The target is a DUF2147 domain-containing protein from Bacteroidota.

Target sequence: MKKLVFFACILCLCTSFRYKADDSIVGTWINSKGQVHLQIYKQDNKYYGKIIWLQSPNQPNGMPKVDKNNPDHSLRTQPIIGLVILRDFTYRDEEWTSGRIYDPESGKVYRGIMKMPDDATLNMRGYIGISLLGRTETWKRVTK

Starting minibinder sequence: DSDEKPDKDLTPEQREMLFEFFEERLDMSEAELAKALLEFLKENGDEDLLARFEKYYYEYYAQ

Co-folded model of the target and the binder:
Amino acid sequence: MKKLVFFACILCLCTSFRYKADDSIVGTWINSKGQVHLQIYKQDNKYYGKIIWLQSPNQPNGMPKVDKNNPDHSLRTQPIIGLVILRDFTYRDEEWTSGRIYDPESGKVYRGIMKMPDDATLNMRGYIGISLLGRTETWKRVTK
Amino acid sequence: DSDEKPDKDLTPEQREMLFEFFEERLDMSEAELAKALLEFLKENGDEDLLARFEKYYYEYYAQ
């Protein structure tokens, strides 16, 4: 009885230790200003992020905010909430790299790299061409 | 969100030039891109951007 319980405890610790870090980014994140919730998810072994909440979801005229600066004029009426702004990130060497970040405010697409210094913190860097020409923003995990 | 753009303190013209420059060079390594950008800035005379970029170029890409 005691030996069986001991082995079960060891197995639980081993299985917990083997959880992959690459899926730790999955979840809901809030930016430093508290204005945006971003849902990060995995699809086809790549990572994506969509806007699921805005602190100020409407234009002054009461209509929902839309992707008005999109370079494709046919897409300018699509809502900001529901918009996928992180695309095609892959996990490598403890980072999520090789992805793209779309900024609906400017209509520009940046290269992206993301790091998690801890389970509750996401450092998202967007850059133009090379990583030196970029900025890092800190996001916090939204817990239920 | 507004202060989170990767190109703080760049003019709209400088930002647009950088986007165009890198769109044409999708198959280069970051080190090759940085060197190509430095050479481009020296030839095209954007003194403000050159000064800012050259300061960090030798710290990050020259070995």

Every structure and binding effect described here is computed, not measured.

## Mutant 1

Ser2Asn changes a residue in the binder's N-terminal loop that makes no lasting contact with the target. Predicted binding is about level with that of the parent sequence, the best design so far. Asn2 finds no partner either, which probably explains the tie, and the swap is dropped.

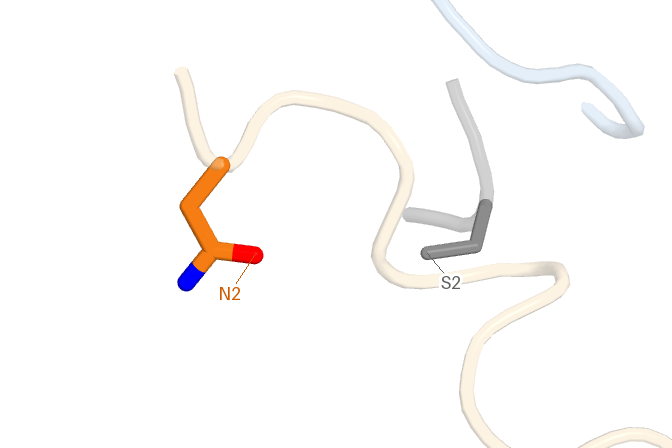
Ser2Asn, with the old side chain (gray) overlaid on the new (orange); target residues, blue in other close-ups, are too distant to appear. Each close-up shows one of several predicted models, with close polar atoms joined by dashes; some don't hold up in repeat predictions, and the text doesn't count them.

## Mutant 2

Asp3Ser and Asp7Glu alter loop residues that graze target Arg135, among others, while Tyr61Pro replaces a helix 3 ring resting on target Ile130 and Leu132. The predicted effect on binding is detrimental, so the parent sequence stays. No reliable pose emerges. Proline may both remove packing and disturb the helix, but its role is not isolated.

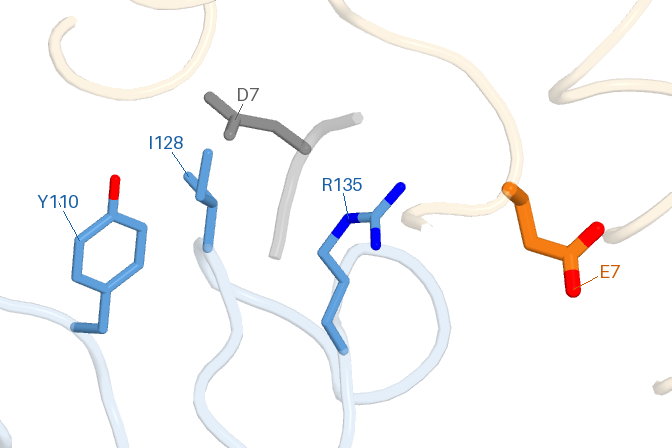
Asp7Glu, overlaid on the earlier pose, with target Tyr110, Ile128 and Arg135.

## Mutant 3

Ser2Asp and Asp3Glu change loop positions with little or no target contact, and Phe53Gln replaces a helix 3 ring lying against target Ile130. Together they weaken predicted binding and are discarded. The mutant cannot be placed with confidence, though trading a hydrophobic contact for a polar amide is a plausible cause.

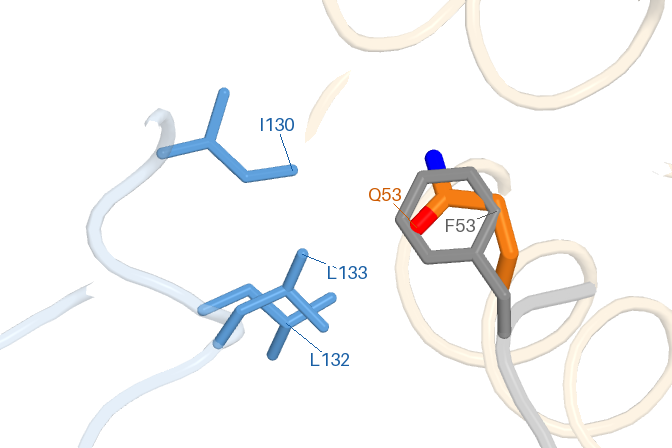
Phe53Gln, overlaid on the earlier pose, with target Ile130, Leu132 and Leu133.

## Mutant 4

Leu26Glu sits in the loop between binder helices 1 and 2, where leucine just brushes target Arg111. The computed verdict is stabilizing for binding, and this becomes the parent sequence. Glu26 makes no persistent target contact, so contacts do not explain the gain. Longer-range attraction to the target's arginines is one possibility.

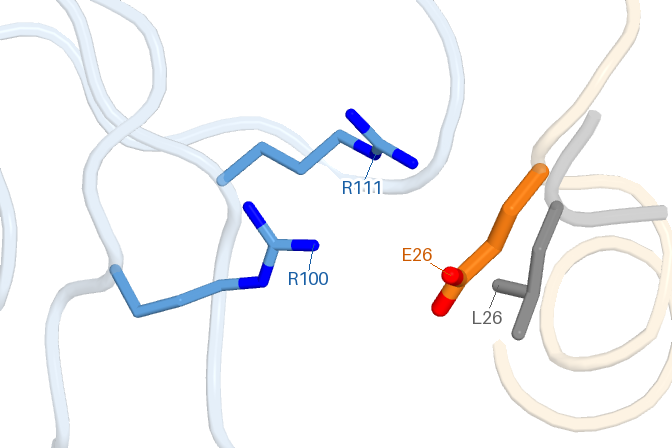
Leu26Glu with target Arg100 and Arg111.

## Mutant 5

Lys5Trp removes a positive loop charge near target Arg125. Phe22Gln replaces a helix 1 ring covering target Ile128, Gly129, Ile130 and Leu133. Glu30His replaces a helix 2 residue that touches target Ile130 and hydrogen-bonds to Ser131.

The result is a large predicted loss relative to the parent sequence, which is retained. No dependable pose is found. Disrupting both hydrophobic packing and hydrogen bonding on the same target loop could account for the loss.

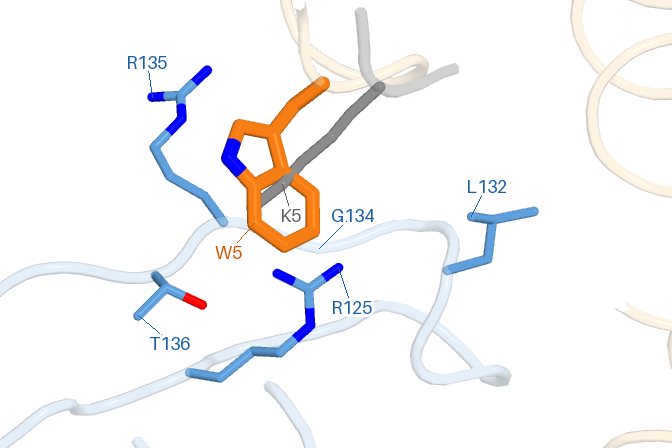
Lys5Trp, overlaid on the earlier pose, with target Arg125, Leu132 and Arg135.

## Mutant 6

Lys5Thr removes the same charge, and Tyr60Met replaces a helix 3 ring on target Leu132. Phe19Gln replaces a helix 1 ring set against target Lys108, Tyr110 and Ile128. The modelled effect on binding is strongly detrimental, and nothing is kept. The pose is uncertain, but lost aromatic packing is a reasonable suspect.

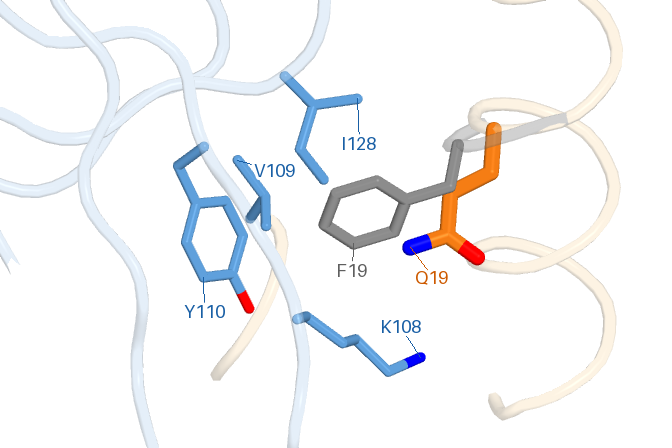
Phe19Gln with target Lys108, Val109, Tyr110 and Ile128.

## Mutant 7

Asp3Asn and Lys8Phe change loop residues with no stable target partner, and Arg15Ile changes a helix 1 residue lying on target Ile128. The swaps greatly improve predicted binding, and all three enter the parent sequence.

Phe8 settles against target Leu132 and Leu133, and its backbone hydrogen-bonds to that of target Gly134. Ile15 keeps the Ile128 contact, while Asn3 remains free. Binder Lys5 also gains hydrogen bonds to target Arg125 and Ser131. The new ring may anchor the N-terminal loop on a hydrophobic patch, although no swap is tested alone.

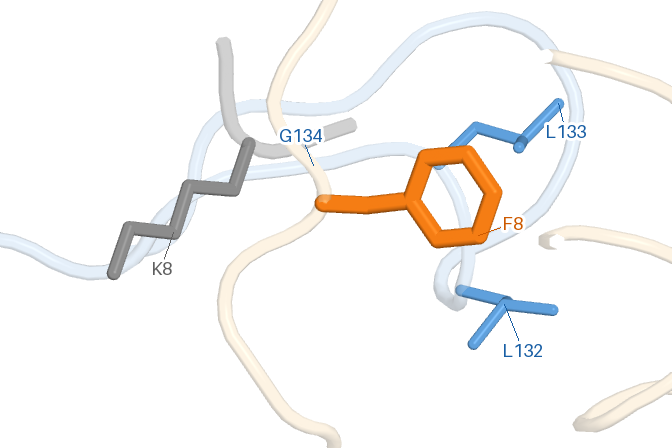
Lys8Phe, with the old binder overlaid on the new pose, beside target Leu132, Leu133 and Gly134.

## Mutant 8

Phe8Val shrinks that new side chain, and Leu10Tyr enlarges a loop residue skimming target Ile128. Glu30Trp replaces the carboxylate bonded to target Ser131. The predicted verdict is strongly destabilizing, and the parent sequence stands.

Val8 keeps the backbone bond but loses the packing on target Leu132 and Leu133, and binder Leu18 also leaves Leu133. Trp30 touches target Tyr127, Ile130 and Ser131 without the former hydrogen bonds. Tyr10 reaches target Ile128 and Leu133, and binder Asp7 pairs with target Arg125, but these additions apparently cannot compensate.

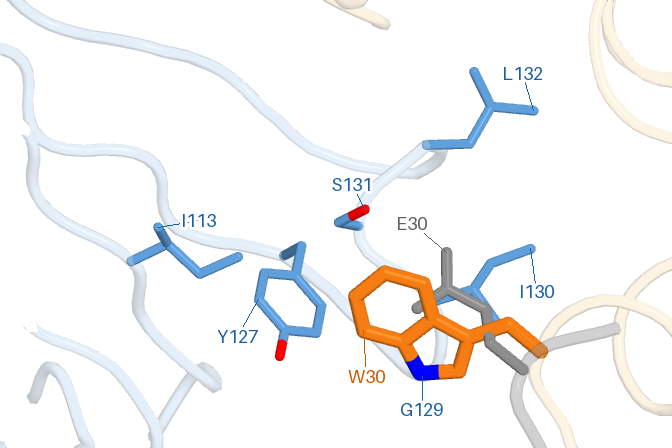
Glu30Trp with target Tyr127, Ile130 and Ser131 among its neighbours.

## Mutant 9

Pro6Ile changes a loop residue that touches target Leu132 and bonds through its backbone to target Arg125. Leu37Lys alters a helix 2 residue grazing target Leu133, and Tyr60Trp enlarges a ring on Leu132. Predicted binding falls far below that of the parent sequence, so none is carried forward. With no trustworthy pose, a looser loop, a partly buried charge and crowding all remain possible causes.

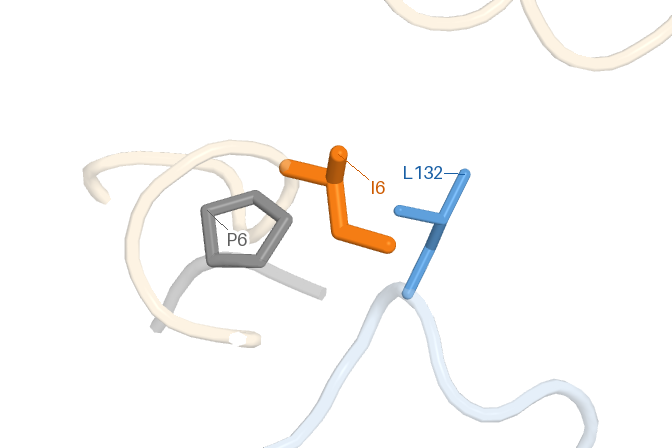
Pro6Ile with target Leu132.

## Mutant 10

Leu33Lys changes a helix 2 contact with target Ile130. In helix 3, Tyr56Leu replaces a ring on target Leu132, and Glu59Arg reverses a charge with no regular target partner. The predicted effect on binding is favorable, and all three join the parent sequence.

Lys33 still lies against Ile130, presumably through its aliphatic stem. Leu56 hardly reaches Leu132, and binder Phe8 loses its contact there. The contacts therefore do not explain the gain.

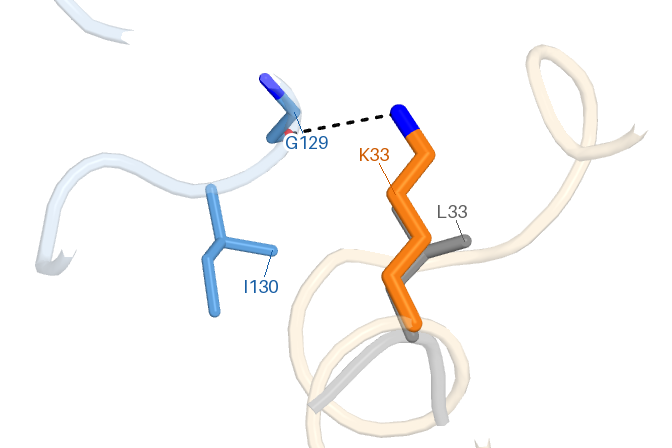
Leu33Lys with target Gly129 and Ile130.

## Mutant 11

Glu16Asp shortens the helix 1 side chain that forms a salt bridge with target Lys108. It has essentially no effect on predicted binding and is not adopted. The bridge survives, suggesting that either acid can reach. Elsewhere, binder Glu30 gains packing with target Ser131, while binder Phe22 slips off target Ile130.

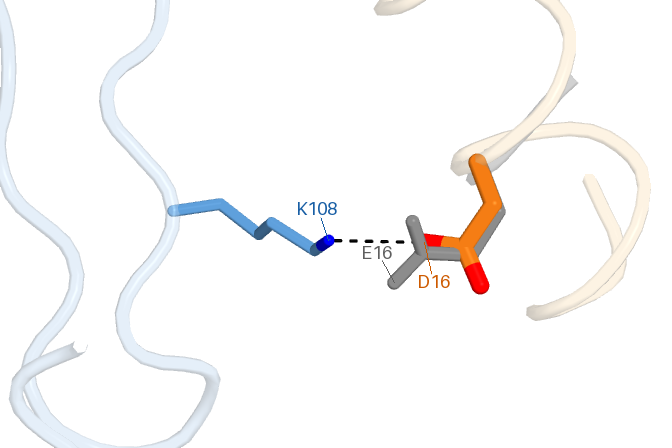
Glu16Asp with target Lys108.

## Mutant 12

Asp7His changes a loop residue that touches target Arg135 and bonds to the Thr136 backbone. Phe19Gln and Phe22Asn replace the helix 1 rings, which together span target Lys108 to Tyr110, Ile128 to Ile130, and Leu133. The computed verdict is strongly destabilizing, and the mutant is set aside.

His7 preserves the old contacts. Gln19 retains packing only on target Ile128, though it bonds to the Val109 backbone, and Asn22 touches only target Gly129. Reduced hydrophobic coverage is the likeliest cause.

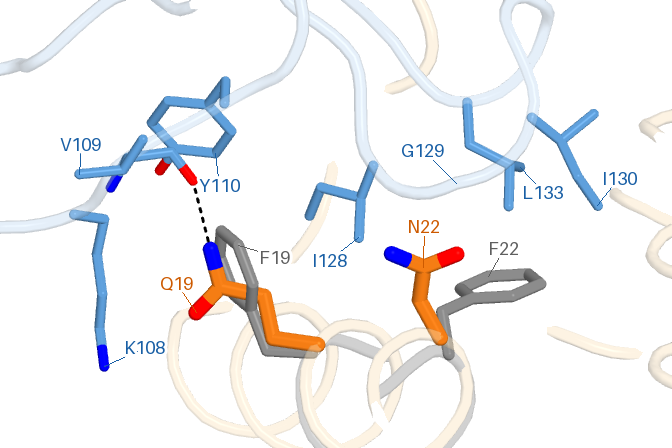
Phe19Gln and Phe22Asn with target Lys108 to Tyr110, Ile128 to Ile130, and Leu133.

## Mutant 13

Lys5Trp now appears alone. In this parent sequence, Lys5 lies along target Ser131 and Leu132, with its backbone bonded to target Arg125. The result is near parity in predicted binding, so lysine stays.

Trp5 keeps those contacts and adds packing on Arg125, which also forms a salt bridge with binder Asp7. Extra contacts need not bring a gain. The tie also suggests that the other swaps drove the loss in mutant 5, although the parent sequence differed.

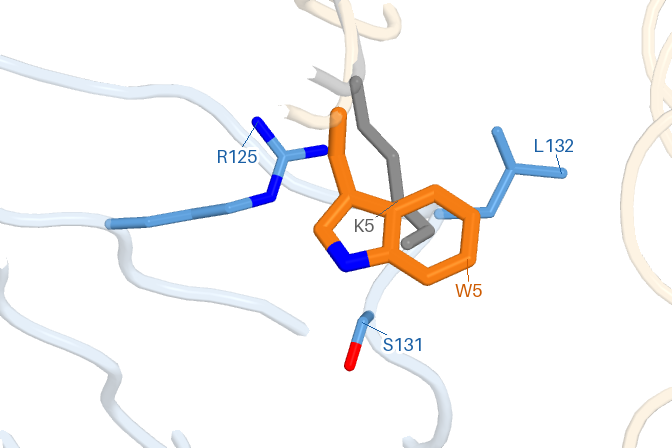
Lys5Trp with target Arg125, Ser131 and Leu132.

## Mutant 14

Pro6Asn alters a residue whose backbone bonds to target Arg125. Leu18Ile reshapes a helix 1 contact with target Ile128 and Leu133, and Phe22Asn removes the neighbouring ring from the same target loop. The expected effect on binding is severely detrimental, and the parent sequence is unchanged.

Asn6 and Ile18 keep their contacts, but Asn22 only skims target Ile128 and Gly129, and binder Lys5 pulls away from target Ser131 and Leu132. A more flexible binder loop may compound the loss of the ring.

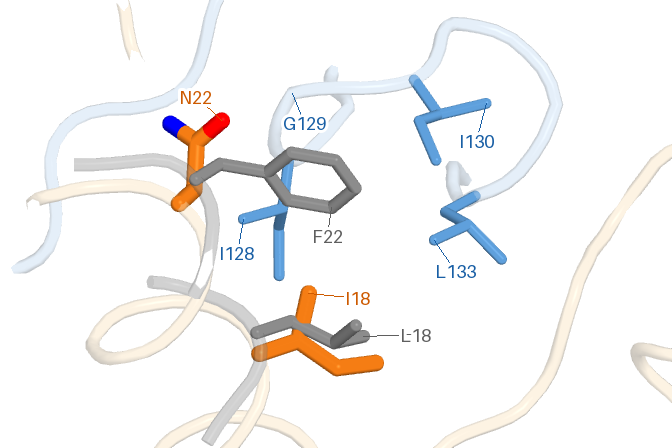
Phe22Asn and Leu18Ile with target Ile128, Gly129, Ile130 and Leu133.

## Mutant 15

Phe22Asn removes that ring again, alongside Glu30Ser, which shortens the partner of target Ser131, and Leu56Ile, at the fringe of target Leu132. The combination weakens modelled binding and is dropped.

Asn22 contacts only target Gly129, and Ser30 loses the hydrogen bonds. Ile56 sits more firmly on Leu132 and binder Lys33 reaches Gly129, but these gains seem too small to offset the losses.

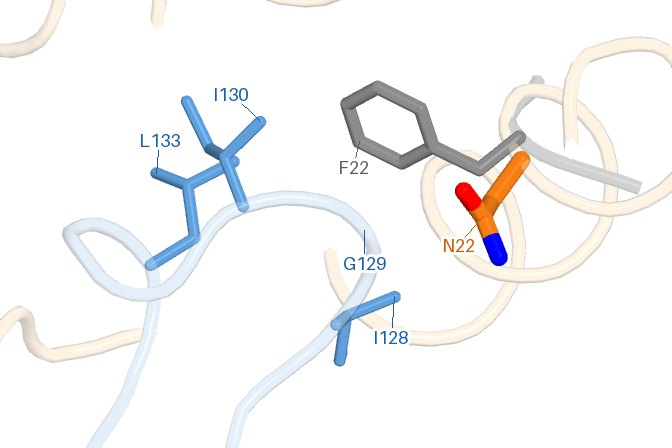
Phe22Asn with target Ile128, Gly129, Ile130 and Leu133.

## Mutant 16

Phe22Gln alone replaces the ring over target Ile128, Gly129, Ile130 and Leu133. The predicted verdict is destabilizing, so phenylalanine remains. Gln22 touches Gly129 and hydrogen-bonds to its backbone but loses the surrounding aliphatic side chains. A polar bond appears to be a poor exchange for that packing, consistent with every mutant that puts an amide here.

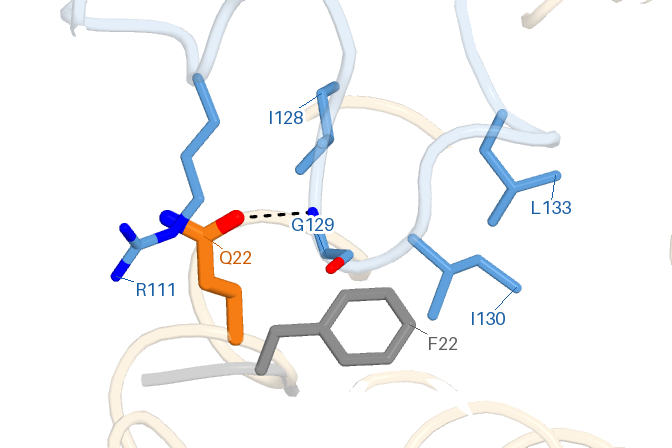
Phe22Gln with target Arg111, Ile128, Gly129, Ile130 and Leu133.

## What the predictions favor

The best design is mutant 10, predicted to bind far better than the start. It carries Asp3Asn, Lys8Phe, Arg15Ile, Leu26Glu, Leu33Lys, Tyr56Leu and Glu59Arg.

Final sequence: DSNEKPDFDLTPEQIEMLFEFFEEREDMSEAEKAKALLEFLKENGDEDLLARFEKLYYRYYAQ

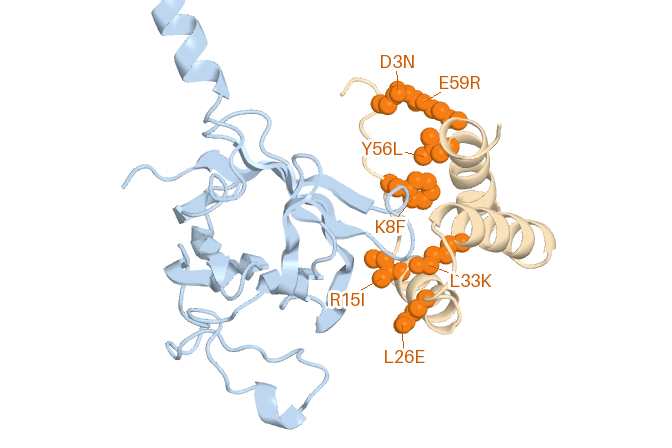
The final complex, with the target pale blue, the binder pale orange and side chains that differ from the start as orange spheres.

The predictions favor surrounding the target's Ile128 to Leu133 loop with hydrophobic side chains. Binder Phe22 has the most direct support. Evidence for the rings of Phe8, Phe19, Phe53, Tyr60 and Tyr61 comes from combined swaps, and aliphatic Ile15 and Leu18 complete the surface.

Polar contacts border this patch. The favored binder keeps Glu30 for target Ser131, either acid at position 16 for target Lys108, and residues 5 to 8 hydrogen-bonded to target Arg125, Gly134 and Thr136. Glutamate is preferred to leucine at binder position 26, while position 5 accepts lysine or tryptophan.

The predictions disfavor replacing interface rings with polar amides, even when a new hydrogen bond forms. More tentatively, they argue against shrinking Phe8, replacing Pro6 or Glu30, and putting proline in helix 3.